A binder for this site had to cover a helical surface where leucines and a tyrosine lay close to charged side chains, burying the greasy parts without leaving charges stranded. The target was a NIF system FeS cluster assembly NifU C-terminal domain-containing protein from a Desulfurococcaceae archaeon.

Target sequence: MVRKYVLEDIVELYNKLHGVEAQAKILEIKDNGIVFVEFKGSFCHTCGVRDWLEDLAYLAQSRGIQVELVEMIEPRGEERDFKRVGVFKLSGSKNIACGGLSGGENC

The starting point was an 82-residue helical minibinder: NKNEKKLRKLRRILKRLRRLKKILKSRKGVSEKELEEIRKIIRLILRIIVEAIDSDDPDSVDGIIRRIIKLFEKIIKLIKKQ

All structures and binding effects here were computed, not measured. Mutated residues belong to the binder, and the partners they touch belong to the target. Each mutant was built from, and compared with, the best design so far.

The first mutant combined K21R, R39K and I53V. Lys21 had rested on Tyr58 and hydrogen-bonded to Gln61, Arg39 had grazed Ser102, and Ile53 had covered Lys16 and Leu17. The predicted effect was neutral, so the starting design stayed. In a shifted pose, Arg21 traded Gln61 for a salt bridge with Asp55 and Val53 added Leu13, but contacts elsewhere were lost, perhaps cancelling the gains.

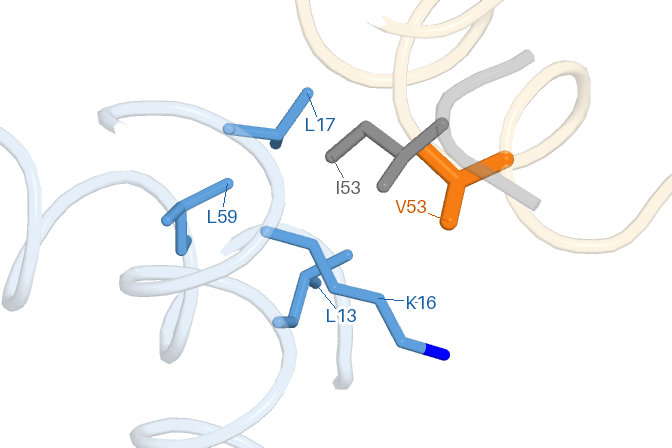
I53V near the target's Leu13, Lys16 and Leu17, with the old side chain gray, the new one orange and target residues blue. Dashes in these pictures mark polar contacts in a single prediction; the text counts only contacts that most of the models share.

Next came R11H, L17I and R39S. Arg11 had contacted Leu17 and His18, hydrogen-bonded to the former's backbone and paired with Glu21; the binder's Leu17 and Arg39 had only brushed the target. The combination was computed to be strongly unfavorable, with no reliable binding mode. Losing Arg11's reach and charge was a plausible cause.

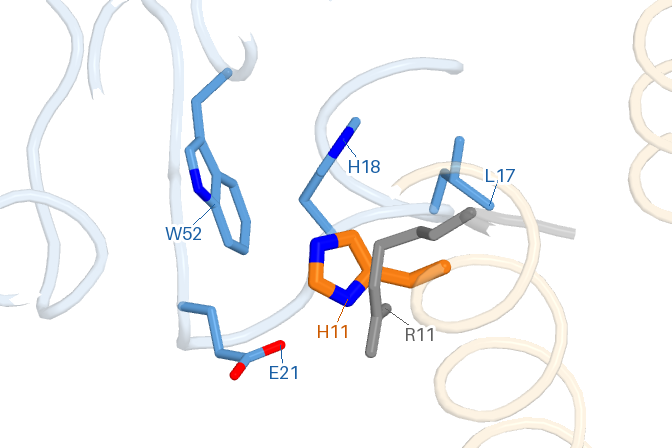
R11H beside the target's Leu17, His18 and Glu21.

R11S, again replacing that well-connected arginine, was tried with R39K and I53V. The predicted effect was very negative, and the complex could not be modelled with confidence. Since the other two mutations had been tolerated alongside K21R, suspicion fell on losing Arg11 in this background.

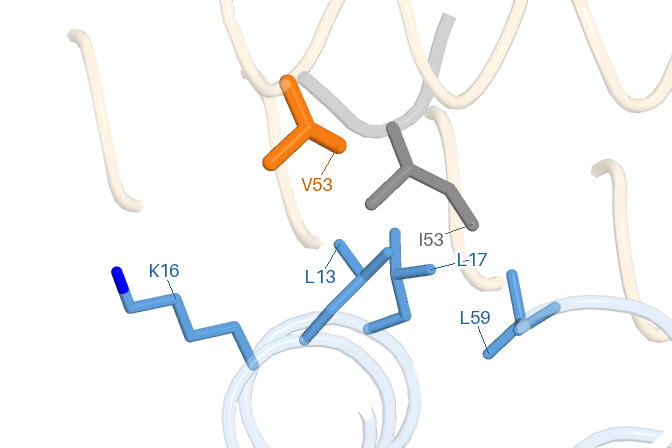
I53V with the target's Leu13, Lys16, Leu17 and Leu59.

K22Y, R43Q and L46F followed. Lys22 and Arg43 had no lasting partners, while Leu46 lay against Tyr58, Gln61 and Ser62. This mutant was expected to enhance affinity greatly and became the best design so far. The pose shifted, with Phe46 settling against Asp55, Tyr58 and Leu59, and Gln43 hydrogen-bonding to Ser62 and the Tyr58 backbone. Tyr22 made no stable contact. A broad aromatic ring with a neutral polar neighbor probably suited this helix, though their contributions were not separated.

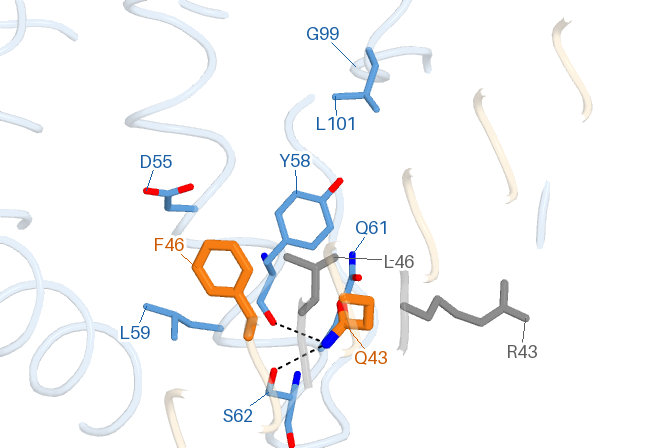
L46F and R43Q facing the target's Asp55, Tyr58, Leu59, Gln61 and Ser62.

Of the residues changed by K25R, L35A and L44S, only Lys25 had a partner, Asp51. Predicted affinity was essentially unchanged, and the mutations were dropped. Arg25 kept the salt bridge, suggesting that either positive side chain could serve, while Ala35 and Ser44 stayed out of the interface.

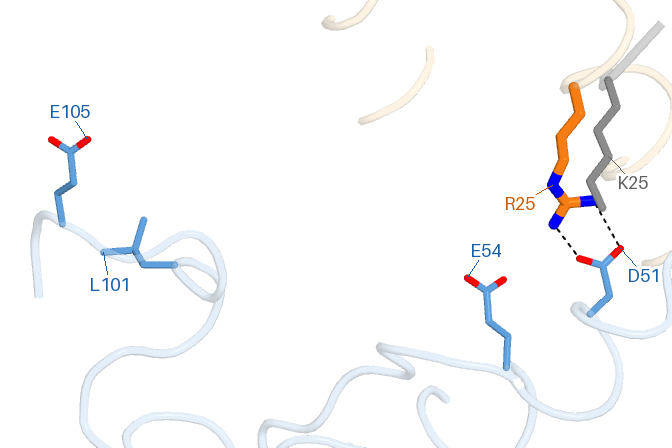
K25R near the target's Asp51 and Glu54.

Another mutant carried L14F, R39I and D54E. Leu14 had nestled against Leu17 and His18, Arg39 had skimmed Tyr58, and Asp54 had paired with Arg63. The set was expected to reduce affinity sharply. No dependable pose emerged, so crowding by Phe14 was only a guess.

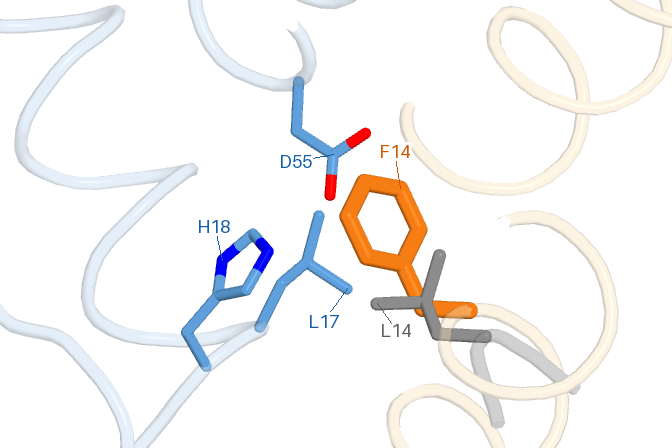
L14F beside the target's Leu17, His18 and Asp55.

L7I, I42Y and D54E altered residues touching Lys16, Tyr58 and Arg63, respectively. Their predicted effect was negative. All three replacements kept those partners, and although the binder's Gln43 lost its packing against Gln61, salt bridges appeared elsewhere. The contacts did not explain the decline.

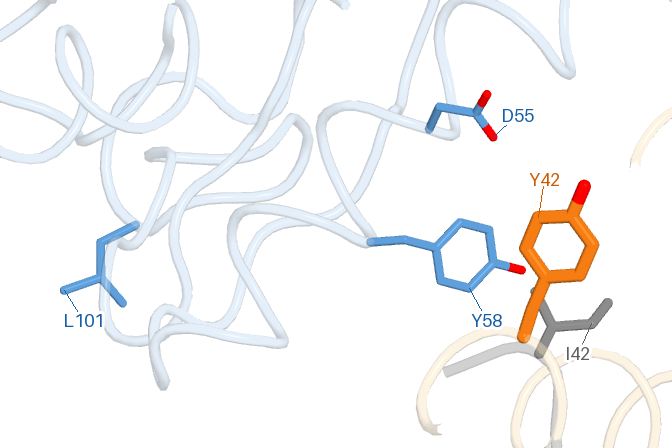
I42Y near the target's Asp55 and Tyr58.

I42W and F46I moved the aromatic ring along the second helix. Both original residues had touched Tyr58, with Phe46 also reaching Asp55 and Leu59. The exchange was computed to be unfavorable. Trp42 hydrogen-bonded to Asp55, but Ile46 no longer reached that residue, so a ring at 42 apparently could not replace one at 46.

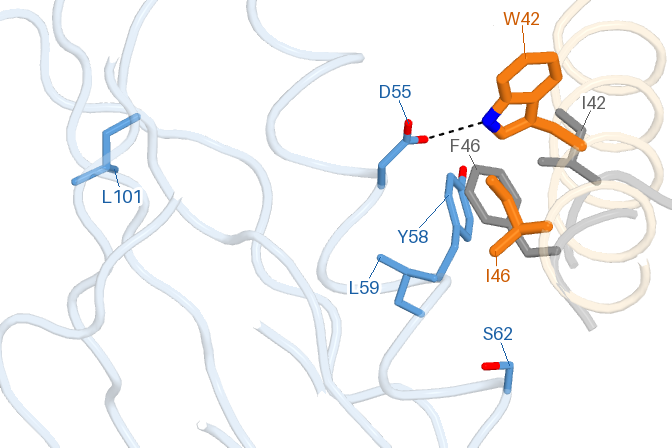
F46I and I42W around the target's Asp55, Tyr58 and Leu59.

With L14Y and K21M, the residues replaced were a leucine against Leu17 and His18 and a lysine loosely near Asp51, Asp55 and Tyr58. Predicted affinity fell steeply, and no convincing complex formed. A ring at 14 may again have been too large, although removing a positive charge near the aspartates could also have mattered.

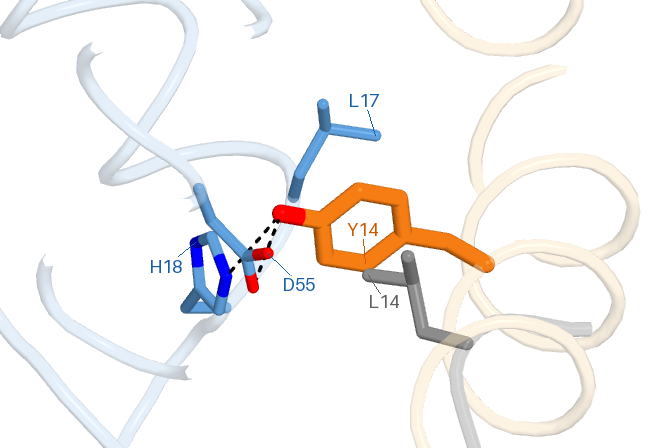
L14Y with the target's Leu17, His18 and Asp55.

I42L, F46H and V50W changed both of those Tyr58 contacts on the second helix, plus a valine on the fringe of Leu59, Ser62 and Arg63. The result was computed to be highly unfavorable, leaving the pose uncertain. Histidine's polarity or tryptophan's bulk could have been responsible.

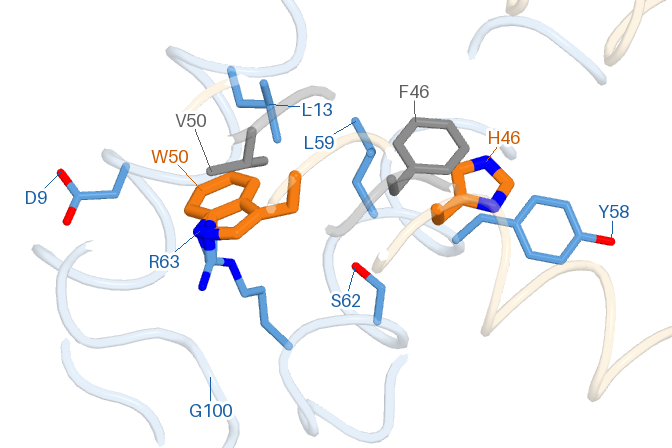
V50W and F46H near the target's Tyr58, Leu59, Ser62 and Arg63.

I42T and V50S put hydroxyls in place of the isoleucine on Tyr58 and the valine near Ser62. The predicted effect was positive, making this the best design so far. Thr42 kept Tyr58, Ser50 hydrogen-bonded to Ser62, and the binder's Tyr22 now reached Cys47. Small polar side chains seemed to suit the edges of this hydrophobic patch.

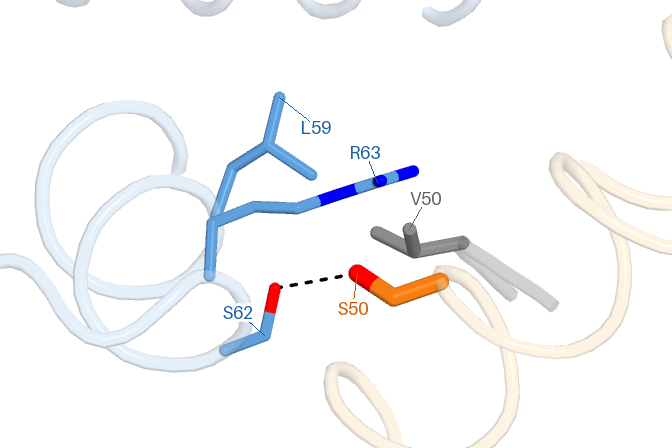
V50S beside the target's Leu59, Ser62 and Arg63.

Then came R11S, K21R and L24A. Arg11 now touched Leu17 and bonded to the Lys16 backbone, Lys21 hardly reached Asp51 and Tyr58, and Leu24 had no partner. The trio was computed to be favorable and was carried forward. Arg21 formed salt bridges with Glu54 and Asp55, hydrogen-bonded to the Asp51 backbone and leaned on Tyr58, while Ser11 bonded to the Leu17 backbone. Arginine's broad charged tip probably suited the acidic cluster. K21R had earlier been part of a neutral mutant and R11S of an unfavorable one, so context evidently mattered.

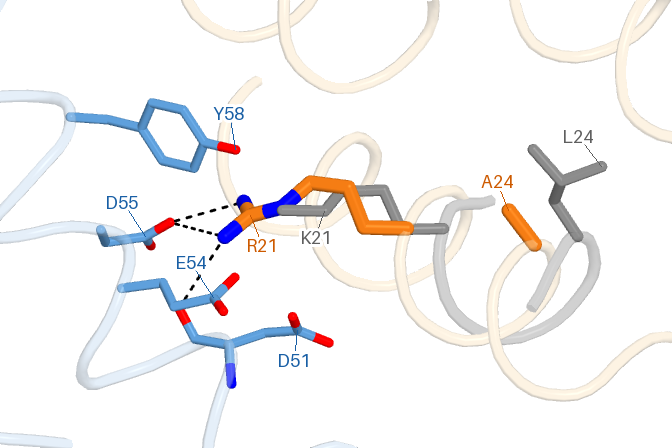
K21R and L24A near the target's Asp51, Glu54, Asp55 and Tyr58.

R21H and T42I replaced that arginine and the threonine on Tyr58. A large reduction in affinity was expected. Ile42 still touched Tyr58, but His21 only grazed Asp51 and Tyr58. Shorter and mostly uncharged, histidine made none of arginine's salt bridges, the likeliest explanation.

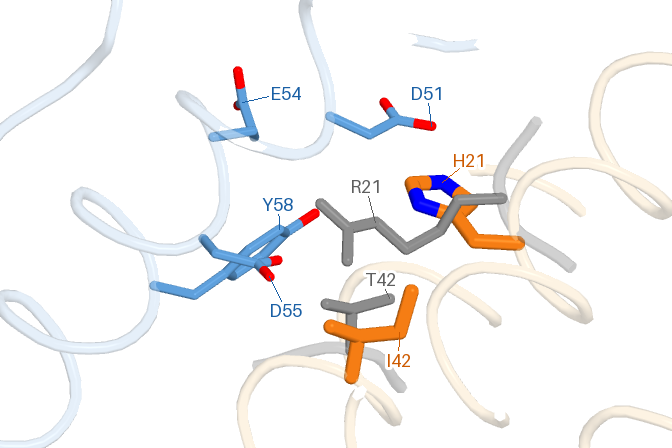
R21H and T42I facing the target's Asp51, Glu54, Asp55 and Tyr58.

S11E, R18G and Y22E were tested together. Ser11 had bonded to the Leu17 backbone, Arg18 had engaged His18, Asp51, Trp52 and Asp55, and Tyr22 had covered Cys47 and Gly48. The predicted effect was strongly negative. Glu11 lost the hydrogen bond, Gly18 held nothing, and Glu22 scarcely met the loop. Making the helix more negative opposite an acidic surface probably hurt, and glycine may also have loosened it.

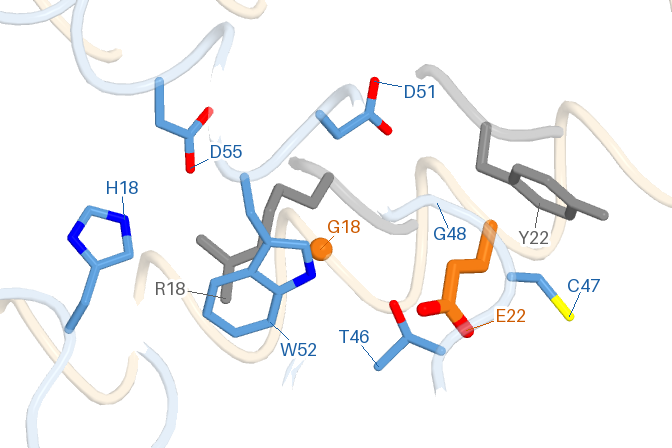
R18G and Y22E near the target's His18, Cys47, Gly48, Asp51, Trp52 and Asp55.

In the mutant with L7F, Q43N and R47Q, Leu7 had been marginally near Lys16 and Leu17, Gln43 had contacted Tyr58 and Gln61, and Arg47 had touched Ser62. No appreciable change in affinity was expected, and none of the three was kept. Phe7 spread over Leu13, Lys16 and Leu17 and Gln47 retained Ser62, but Asn43 lost the Gln61 hydrogen bond, possibly offsetting the added packing.

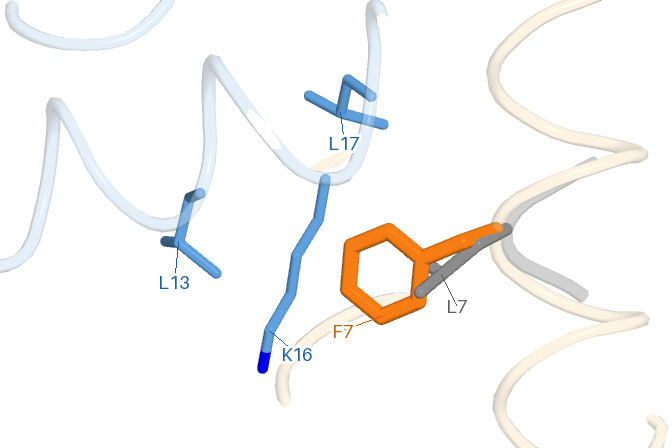
L7F beside the target's Leu13, Lys16 and Leu17.

Y22S, K25R and R47P changed the tyrosine on Cys47 and Gly48, the lysine bridging Asp51 and Glu54, and the arginine on Ser62. These mutations were expected to reduce affinity. Ser22 largely let go of the loop, and Arg25 held only Asp51. Pro47 still touched Ser62 but may have strained its helix.

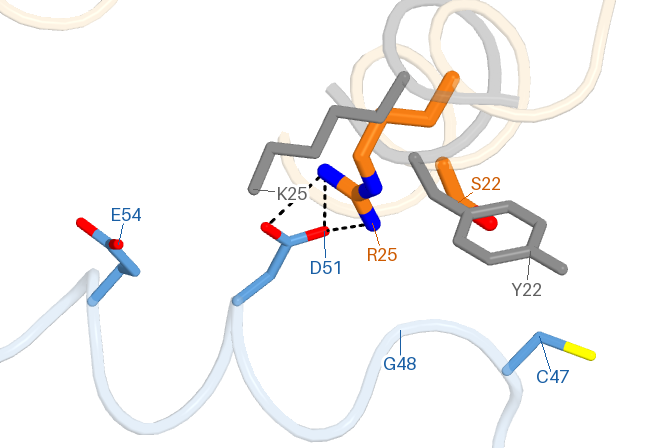
Y22S and K25R near the target's Cys47, Gly48, Asp51 and Glu54.

L14V and F46E replaced the leucine on Leu17 and the ring against Asp55, Tyr58 and Leu59. The pair was computed to be very unfavorable. Val14 touched His18 instead of Leu17, while Glu46 lost Leu59 and sat close to Asp55. Like-charge repulsion and poorer hydrophobic cover probably both contributed.

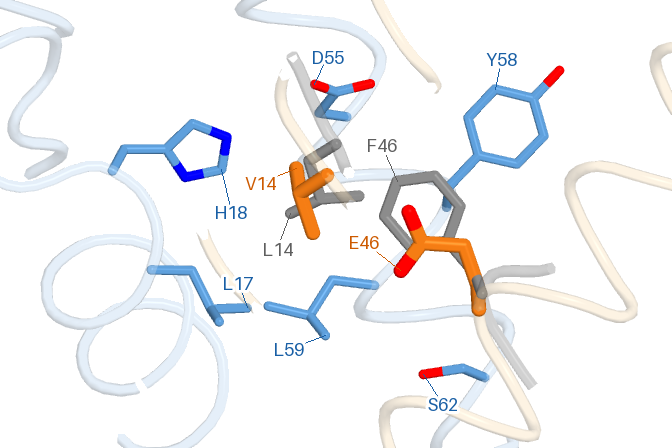
F46E and L14V with the target's Leu17, His18, Asp55, Tyr58 and Leu59.

The best design overall therefore carried R11S, K21R, K22Y, L24A, I42T, R43Q, L46F and V50S. It had a confidently modelled interface and was predicted to bind far better than the starting design.

Final sequence: NKNEKKLRKLSRILKRLRRLRYIAKSRKGVSEKELEEIRKITQLIFRIISEAIDSDDPDSVDGIIRRIIKLFEKIIKLIKKQ

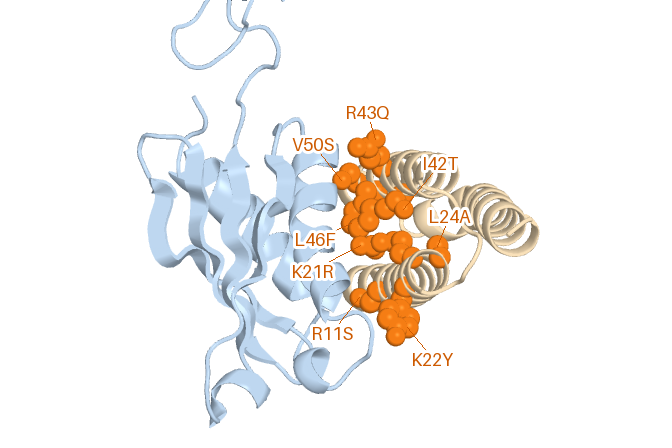
The final complex, with the target pale blue, the binder pale orange and mutated side chains as orange spheres.

Although mutations were always tested in groups, the predictions favored a consistent pattern. The target's Asp51, Glu54 and Asp55 called for long positive side chains, supplied by the binder's Arg18, Arg21 and Lys25. Its Tyr58 and Leu59 suited Phe46, flanked by Thr42, Gln43 and Ser50, the latter two hydrogen-bonding along the Gln61 to Arg63 stretch, while the binder's Asp54 paired with Arg63. The target's Leu13 and Leu17 were covered by aliphatic residues (Leu10, Leu14 and Ile53), and its Cys47 loop by Tyr22. The predictions argued against aromatic rings at binder positions 14, 42 and 50, against shortening Arg18 or Arg21 or replacing Phe46, and against placing negative charge opposite the target's acidic cluster.